Engineer: What surface does this minibinder cover? The target is an SRPBCC family protein from Leotiomycetes.

Target sequence: MTANTQIEIEASPEEVKNVFFDFPNWREIKNDMIKTVARLPGHAEGPIQKGEKLAVNFRGVNSQVTVLENSPSEFKWRGDTLYVMSGEHSFRFEPSKTTPGGTTFYNSEEPFRLSILVMKLLPATTMFNQFCKDFKARVESVKQEGTKF

Starting binder sequence: DRERLKRAIRDAVASAPTLDDAERAVDRIVQDAKDNSGALSPDERDDIFRAIVDGGRDWRRRQ

Co-folded model of the target and the binder:
Amino acid sequence: MTANTQIEIEASPEEVKNVFFDFPNWREIKNDMIKTVARLPGHAEGPIQKGEKLAVNFRGVNSQVTVLENSPSEFKWRGDTLYVMSGEHSFRFEPSKTTPGGTTFYNSEEPFRLSILVMKLLPATTMFNQFCKDFKARVESVKQEGTKF
Amino acid sequence: DRERLKRAIRDAVASAPTLDDAERAVDRIVQDAKDNSGALSPDERDDIFRAIVDGGRDWRRRQ
Repeated sequence: MTANTQIEIEASPEEVKNVFFDFPNWREIKNDMIKTVARLPGHAEGPIQKGEKLAVNFRGVNSQVTVLENSPSEFKWRGDTLYVMSGEHSFRFEPSKTTPGGTTFYNSEEPFRLSILVMKLLPATTMFNQFCKDFKARVESVKQEGTKF
Repeated sequence: DRERLKRAIRDAVASAPTLDDAERAVDRIVQDAKDNSGALSPDERDDIFRAIVDGGRDWRRRQ
């Protein structure tokens, strides 16, 4: 079972990613599914590398994830440090084919073990869509502030 | 009743021999709750989520 959601964001992939990777301000997304993301104390300088662990608060549960991919178009992590939170979560930042100058933002997960049941229960599609909406709103708000005359 | 549901799920997860057994046990408990009381409210869904998490932590501690 895989949950897949997407949304059109009126900002370039670079602009979207600048907001996404601004982890210290993640709380400004004001999303109830992913409340915080943080690099651990003592992390290496520079961009997040494959294998780096991040602190993530999922619906009030503090957990760690391991970065599987950080490419120009995809950021993926595995949550396998907690029994229930086993899964691979992917964020993708693609140039939009329908929104000029915009981004198609994808938010998806392939769950394992009990995460499959959790995704059916909540359900995942509703939560993932809400994250897409909250993140879109944050990105577009940041962009508007940067273009004020 | 919410406390009984949460405890049942937590214990089922914690005591399951395998993760597949845990999944089947939780599915049965949830389906029984739906059969008795109808559709689950958002609060009940969150209670079940947290009970699964707590049960998983208990299971790991016993490994």

Analyst: A largely hydrophobic patch, including the target's helical Leu114, Leu117, Val118 and Leu121, strand residues Val61 and Val84, and loop residues Arg59 and Tyr83. The binder meets it mainly with its second and third helices. Every structure and binding outcome here is computed, and none comes from an assay.

Engineer: Is complex formation favoured or disfavoured by methionine in place of the binder's Ile52?

Analyst: Neither, by prediction. Isoleucine, in the third helix, rests against target Val84 and Leu114. Methionine keeps Val84 and trades Leu114 for Leu117 and Val118, apparently an even hydrophobic exchange. The starting design remains the current lead.

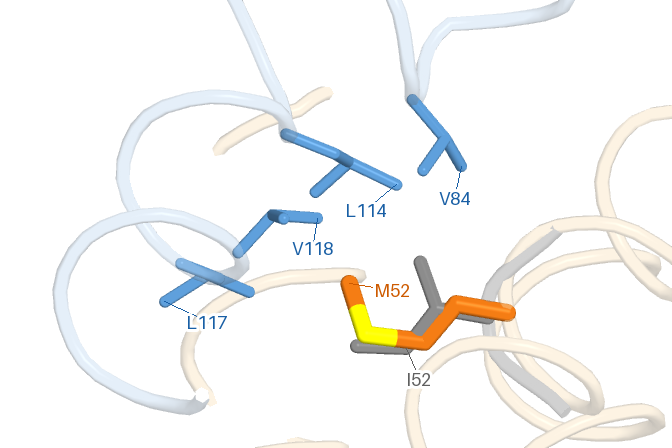
Methionine (orange) in place of binder Ile52 (gray), with target Val84, Leu114, Leu117 and Val118 in blue. These views use one predicted model apiece and draw its polar contacts as dashes; the text counts only contacts that most of the models share.

Engineer: Does the binder attach better with isoleucine in place of Leu19, lysine in place of Gly56 and leucine in place of Trp59?

Analyst: No, it is predicted to attach less well. In the current lead, Leu19 and Trp59 lie against target Tyr83, which Gly56 grazes. The variant has no reliable placement, so disturbed packing around that ring is only a possibility.

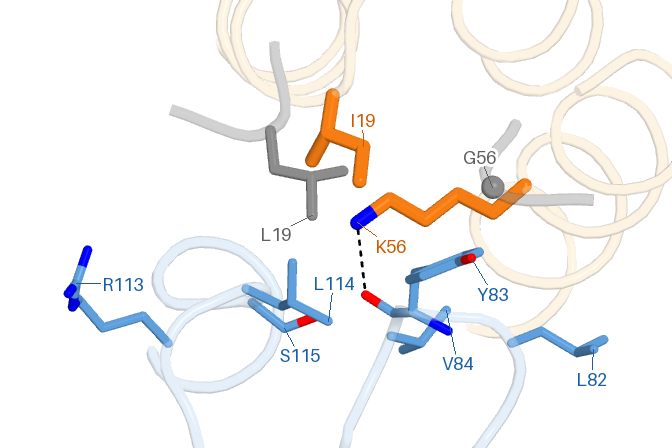
Lysine in place of binder Gly56 and isoleucine in place of Leu19, near target Tyr83, Val84 and Leu114.

Engineer: What are valine in place of the binder's Asp27, phenylalanine in place of Ile52 and tyrosine in place of Gly56 likely to do to binding?

Analyst: Diminish it, the prediction says. Asp27 skims target Leu117, while Ile52 and Gly56 sit by target Val84. Two new rings might crowd that area, but the variant's position is too uncertain to tell.

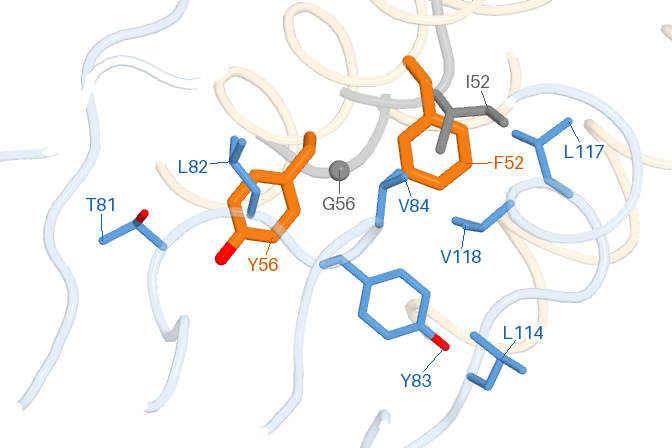
Phenylalanine in place of binder Ile52 and tyrosine in place of Gly56, near target Tyr83, Val84 and Leu114.

Engineer: With tyrosine in place of its Asp46, how well does the binder bind?

Analyst: Less well than before, as modelled. This third-helix aspartate forms a salt bridge with target Arg59. Neutral tyrosine cannot, and with no dependable pose there is no sign of a compensating contact.

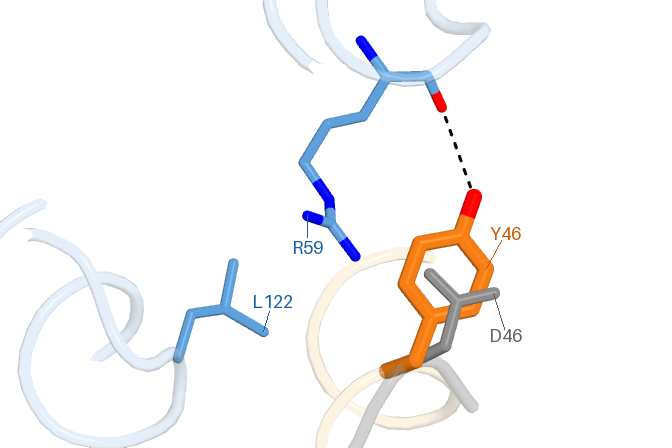
Tyrosine in place of binder Asp46, with target Arg59 and Leu122.

Engineer: True or false: leucine in place of the binder's Phe49, with asparagine in place of both Gly56 and Arg60, strengthens binding.

Analyst: False; predicted binding gets weaker. Phe49 nestles among target Phe58, Arg59, Val61, Val118 and Leu122, whereas the other two hardly reach the target. The variant lacks a trustworthy pose. Losing the ring is a plausible cause, though this variant cannot isolate it.

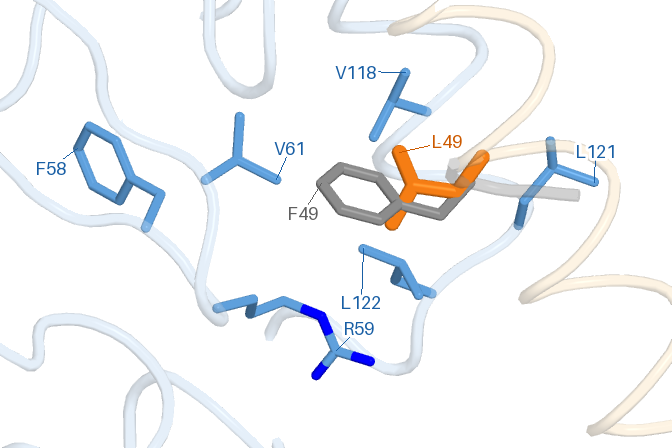
Leucine in place of binder Phe49, with target Phe58, Arg59, Val61, Val118 and Leu122.

Engineer: Any binding penalty from glutamate in place of the binder's Asp46, tyrosine in place of Phe49 and phenylalanine in place of Val53?

Analyst: Yes, a predicted penalty. The substitutions lengthen the partner of target Arg59, add a hydroxyl in mostly nonpolar surroundings and enlarge the residue against target Val61 and Val84. Any could spoil the fit, and no clear arrangement emerges.

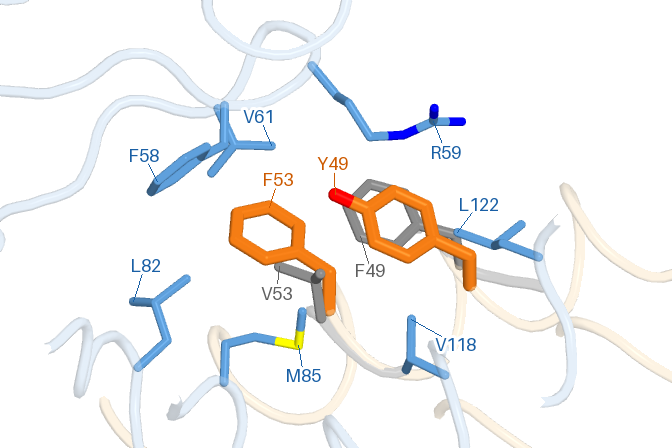
Tyrosine in place of binder Phe49 and phenylalanine in place of Val53, near target Arg59, Val61 and Met85.

Engineer: Is complex formation favoured or disfavoured by leucine in place of the binder's Phe49 alone?

Analyst: Disfavoured, by prediction. Leucine is hydrophobic but smaller, and probably cannot span target Phe58, Val61, Val118 and Leu122 as the ring does. That is an inference, since the variant cannot be placed with confidence.

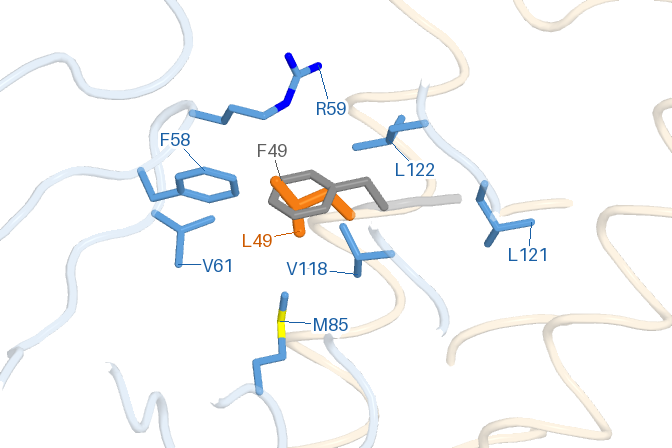
Leucine in place of binder Phe49, with target Phe58, Val61, Met85, Val118 and Leu122.

Engineer: Does the binder attach better with lysine in place of Asp27?

Analyst: Yes, it is predicted to attach far better, and this becomes the current lead. The second-helix aspartate only brushes target Leu117, and lysine holds no lasting contact, so local contacts don't explain the gain. Elsewhere, binder Glu23 gains a salt bridge with target Arg113, binder Leu19 reaches target Val84 as binder Val53 leaves it, and binder Val26 moves from target Leu117 to Leu114. The charge reversal may shift how the helix sits.

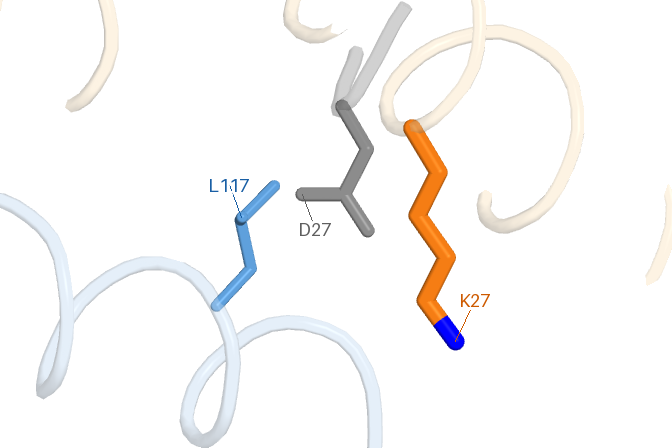
Lysine in place of binder Asp27, with target Leu117.

Engineer: What are threonine in place of the binder's Ser15, tyrosine in place of Arg50 and phenylalanine in place of Trp59 likely to do?

Analyst: They are expected to enhance binding, and all three join the current lead. Tyr50 keeps the hydrogen bond to the backbone of target Arg59, removes a positive charge beside that arginine and adds packing against target Val61. Binder residue 59 trades packing and a hydrogen bond with target Tyr83 for contact with Val84, while residue 15 stays off the interface. Reduced repulsion could help, but the credit cannot be divided.

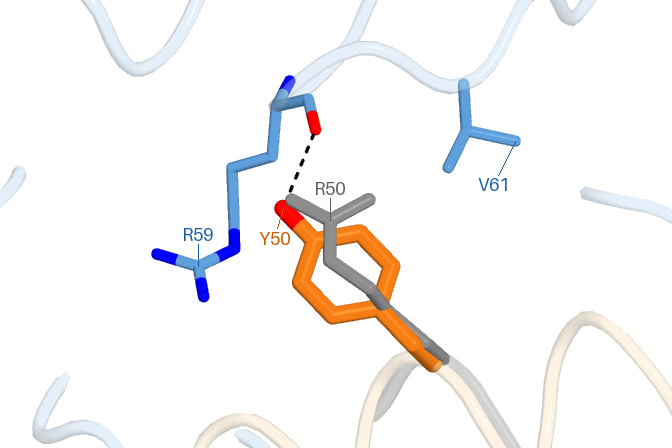
Tyrosine in place of binder Arg50, with target Arg59 and Val61.

Engineer: With arginine in place of Leu19, aspartate in place of Glu23 and glutamine in place of Phe49, how well does the binder bind?

Analyst: Far less well, as modelled, with no settled pose. Polar groups replace hydrophobic ones facing target Val84 and the cluster around Met85 and Val118, and the acid paired with target Arg113 shortens. Each could contribute.

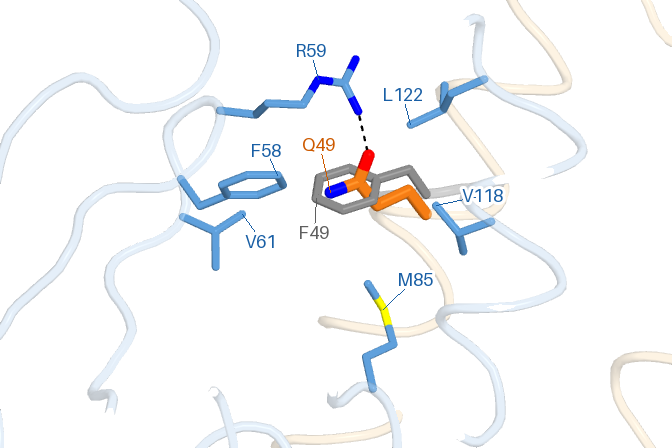
Glutamine in place of binder Phe49, with target Phe58, Val61, Met85 and Val118.

Engineer: True or false: leucine in place of the binder's Val30, glutamine in place of Arg45 and methionine in place of Ile52 strengthen binding.

Analyst: False; computed binding weakens. Leu30, like the valine, has no stable contact. Gln45 still touches target Leu121 but loses arginine's hydrogen bond to its backbone. Met52 exchanges target Met85 for Val84, Leu114, Leu117 and Val118, while binder Glu23 loses its salt bridge. The wider packing may not repay those polar losses.

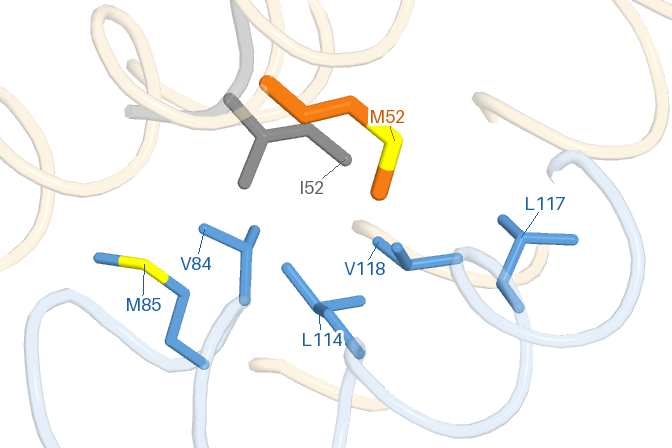
Methionine in place of binder Ile52, with target Val84, Met85, Leu114, Leu117 and Val118.

Engineer: Any binding penalty from methionine in place of the binder's Glu23, valine in place of Leu40 and glutamate in place of Phe49?

Analyst: Yes, a large predicted one. Methionine cannot keep the salt bridge to target Arg113, and glutamate puts a charge where the ring meets hydrophobic residues, which is usually costly. Binder Leu40, in a loop, only grazes target Leu121. The variant's own contacts are unresolved.

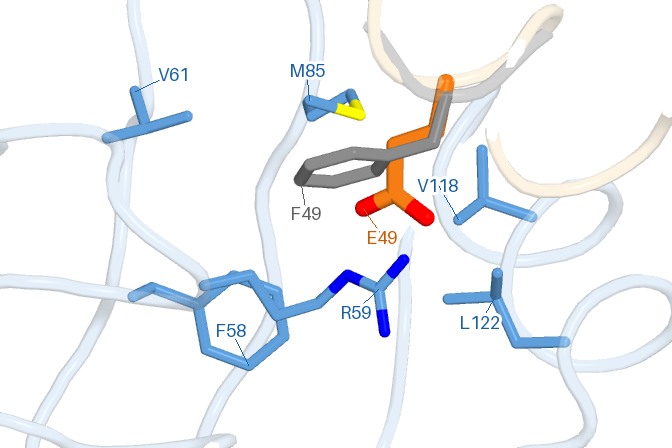
Glutamate in place of binder Phe49, overlaid on the earlier design's pose, with target Phe58, Val61, Met85 and Val118.

Engineer: Is complex formation favoured or disfavoured by glutamine in place of the binder's Glu23, with methionine in place of both Arg45 and Ile52?

Analyst: Disfavoured, by prediction. Gln23 leaves target Arg113 and Leu114 for Leu117, and binder Asp20 also loses its salt bridge to Arg113. Met45 gives up the hydrogen bond to target Leu121 and scarcely reaches it, while Met52 moves from target Met85 to Val84 and Val118. The lost polar contacts may matter, but none is isolated.

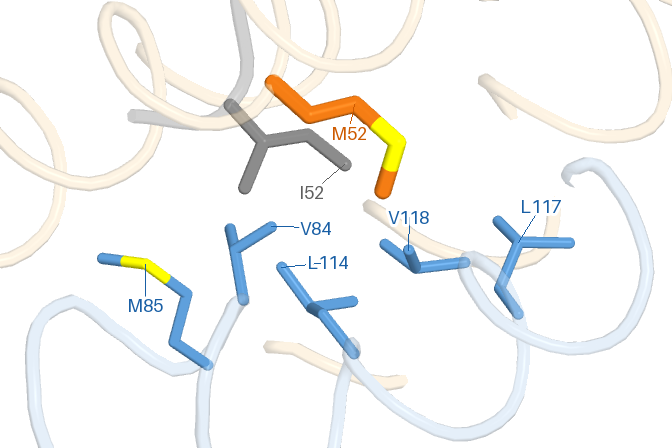
Methionine in place of binder Ile52, with target Val84, Met85 and Val118.

Engineer: Does the binder attach better with leucine in place of Phe49, arginine in place of Tyr50 and tryptophan in place of Phe59?

Analyst: No, it is predicted to attach far less well, and finds no convincing placement. This pairs a substitution already unfavourable alone with the reversal of two accepted ones. Thinner packing around target Val61 and renewed repulsion from target Arg59 may add together.

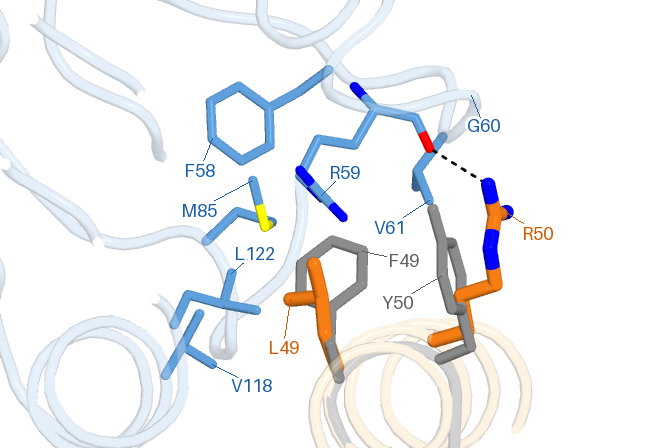
Leucine in place of binder Phe49 and arginine in place of Tyr50, near target Arg59, Gly60 and Val61.

Engineer: What's alanine in place of the binder's Phe49 likely to do to binding?

Analyst: Diminish it greatly, the prediction says. The ring touches target Phe58, Arg59, Val61, Met85, Val118 and Leu122; alanine's methyl keeps only Leu122. Binder Ile52 and Val53 find new partners, but apparently cannot make up for the vacated space.

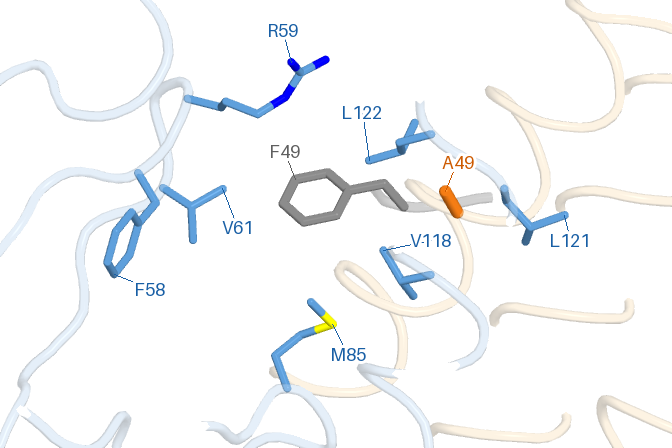
Alanine in place of binder Phe49, with target Phe58, Val61, Met85, Val118 and Leu122.

Engineer: With tryptophan in place of its Asp46, how well does the binder bind?

Analyst: About as well as before, as modelled, so the current lead stays. The salt bridge goes, but tryptophan lies against target Arg59, Leu122 and Met127. Its broad ring may compensate in a way that tyrosine, in the starting design, does not.

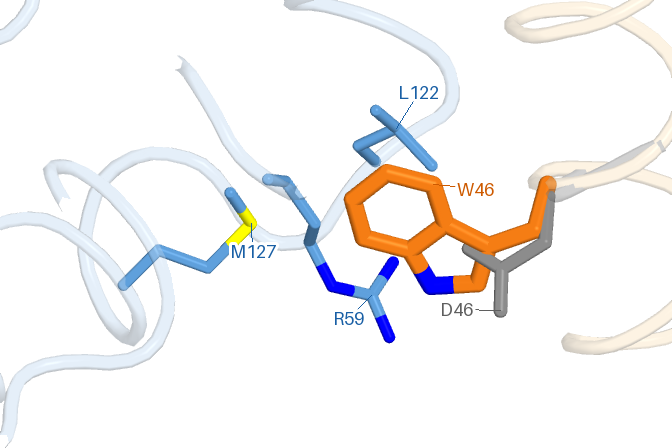
Tryptophan in place of binder Asp46, with target Arg59, Leu122 and Met127.

Engineer: True or false: methionine in place of the binder's Ile52, leucine in place of Val53 and lysine in place of Arg60 strengthen binding.

Analyst: True, predicted binding improves, and all three enter the current lead. Met52 leaves target Met85 for Val84, Leu114 and Val118. Leu53 keeps target Leu82 and trades Val61 for Val84 and Met85. Lys60 retains target Tyr83 but not Leu82. Binder Leu19 and Ala22 also gain target Leu114, although binder Asp20 loses its salt bridge. Methionine is neutral alone and appears in two weaker variants, so it may need leucine to cover Met85.

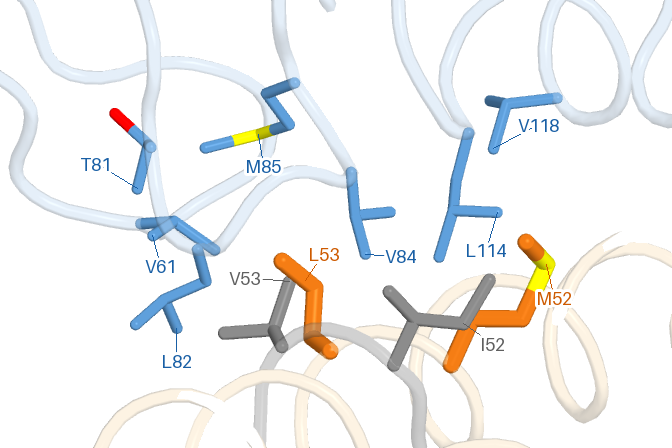
Leucine in place of binder Val53 and methionine in place of Ile52, near target Leu82, Val84, Met85 and Leu114.

Engineer: Any binding penalty from leucine in place of the binder's Arg45?

Analyst: None; it's a predicted bonus, and it is carried forward. By now arginine only leans on target Leu121, without its earlier hydrogen bond, and leucine keeps that contact. Binder Val30 takes over from Ile48 against Leu121, while binder Lys27 nears the like-charged target Lys120. A branched nonpolar chain may suit this spot; glutamine and methionine here come with other substitutions, so they offer no clean comparison.

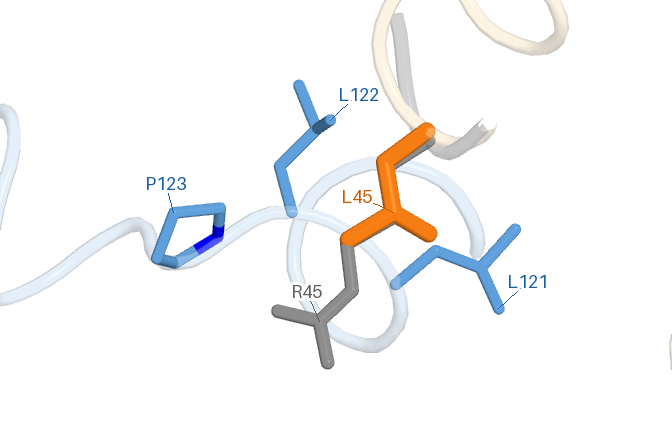
Leucine in place of binder Arg45, with target Leu121, Leu122 and Pro123.

Engineer: Which design is best overall?

Analyst: That one, predicted to bind far better than the start, with a confidently modelled interface. It carries Thr15, Lys27, Leu45, Tyr50, Met52, Leu53, Phe59 and Lys60.

Final binder sequence: DRERLKRAIRDAVATAPTLDDAERAVKRIVQDAKDNSGALSPDELDDIFYAMLDGGRDFKRRQ

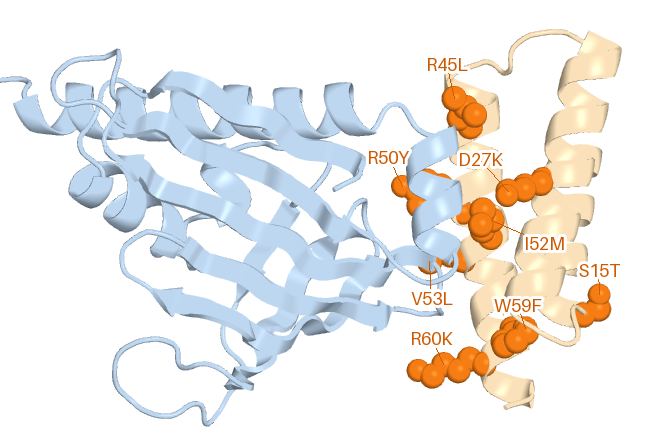
The whole final complex, with the target pale blue, the binder pale orange and side chains that differ from the start as orange spheres.

Engineer: What does this target want from a binder?

Analyst: The predictions favour a hydrophobic third-helix face built around Phe49, set against target Met85, Val118 and Leu122. Around it they favour leucine at binder position 45 against target Leu121, and Met52 with Leu53 over target Val84. Beside target Arg59, binder position 46 accepts aspartate or tryptophan, and uncharged Tyr50 keeps a backbone hydrogen bond. The binder's Leu19, Phe59 and Lys60 cover target Tyr83, while nonpolar second-helix residues meet target Leu114, Leu117 and Leu121. Lysine is strongly preferred to aspartate at binder position 27, for unclear reasons.

Above all, the predictions argue against replacing Phe49: smaller side chains fare worse alone, and polar ones do in every combination tried. Tyrosine at binder position 46 is also disfavoured, as is every variant that enlarges Gly56, though that substitution never comes alone.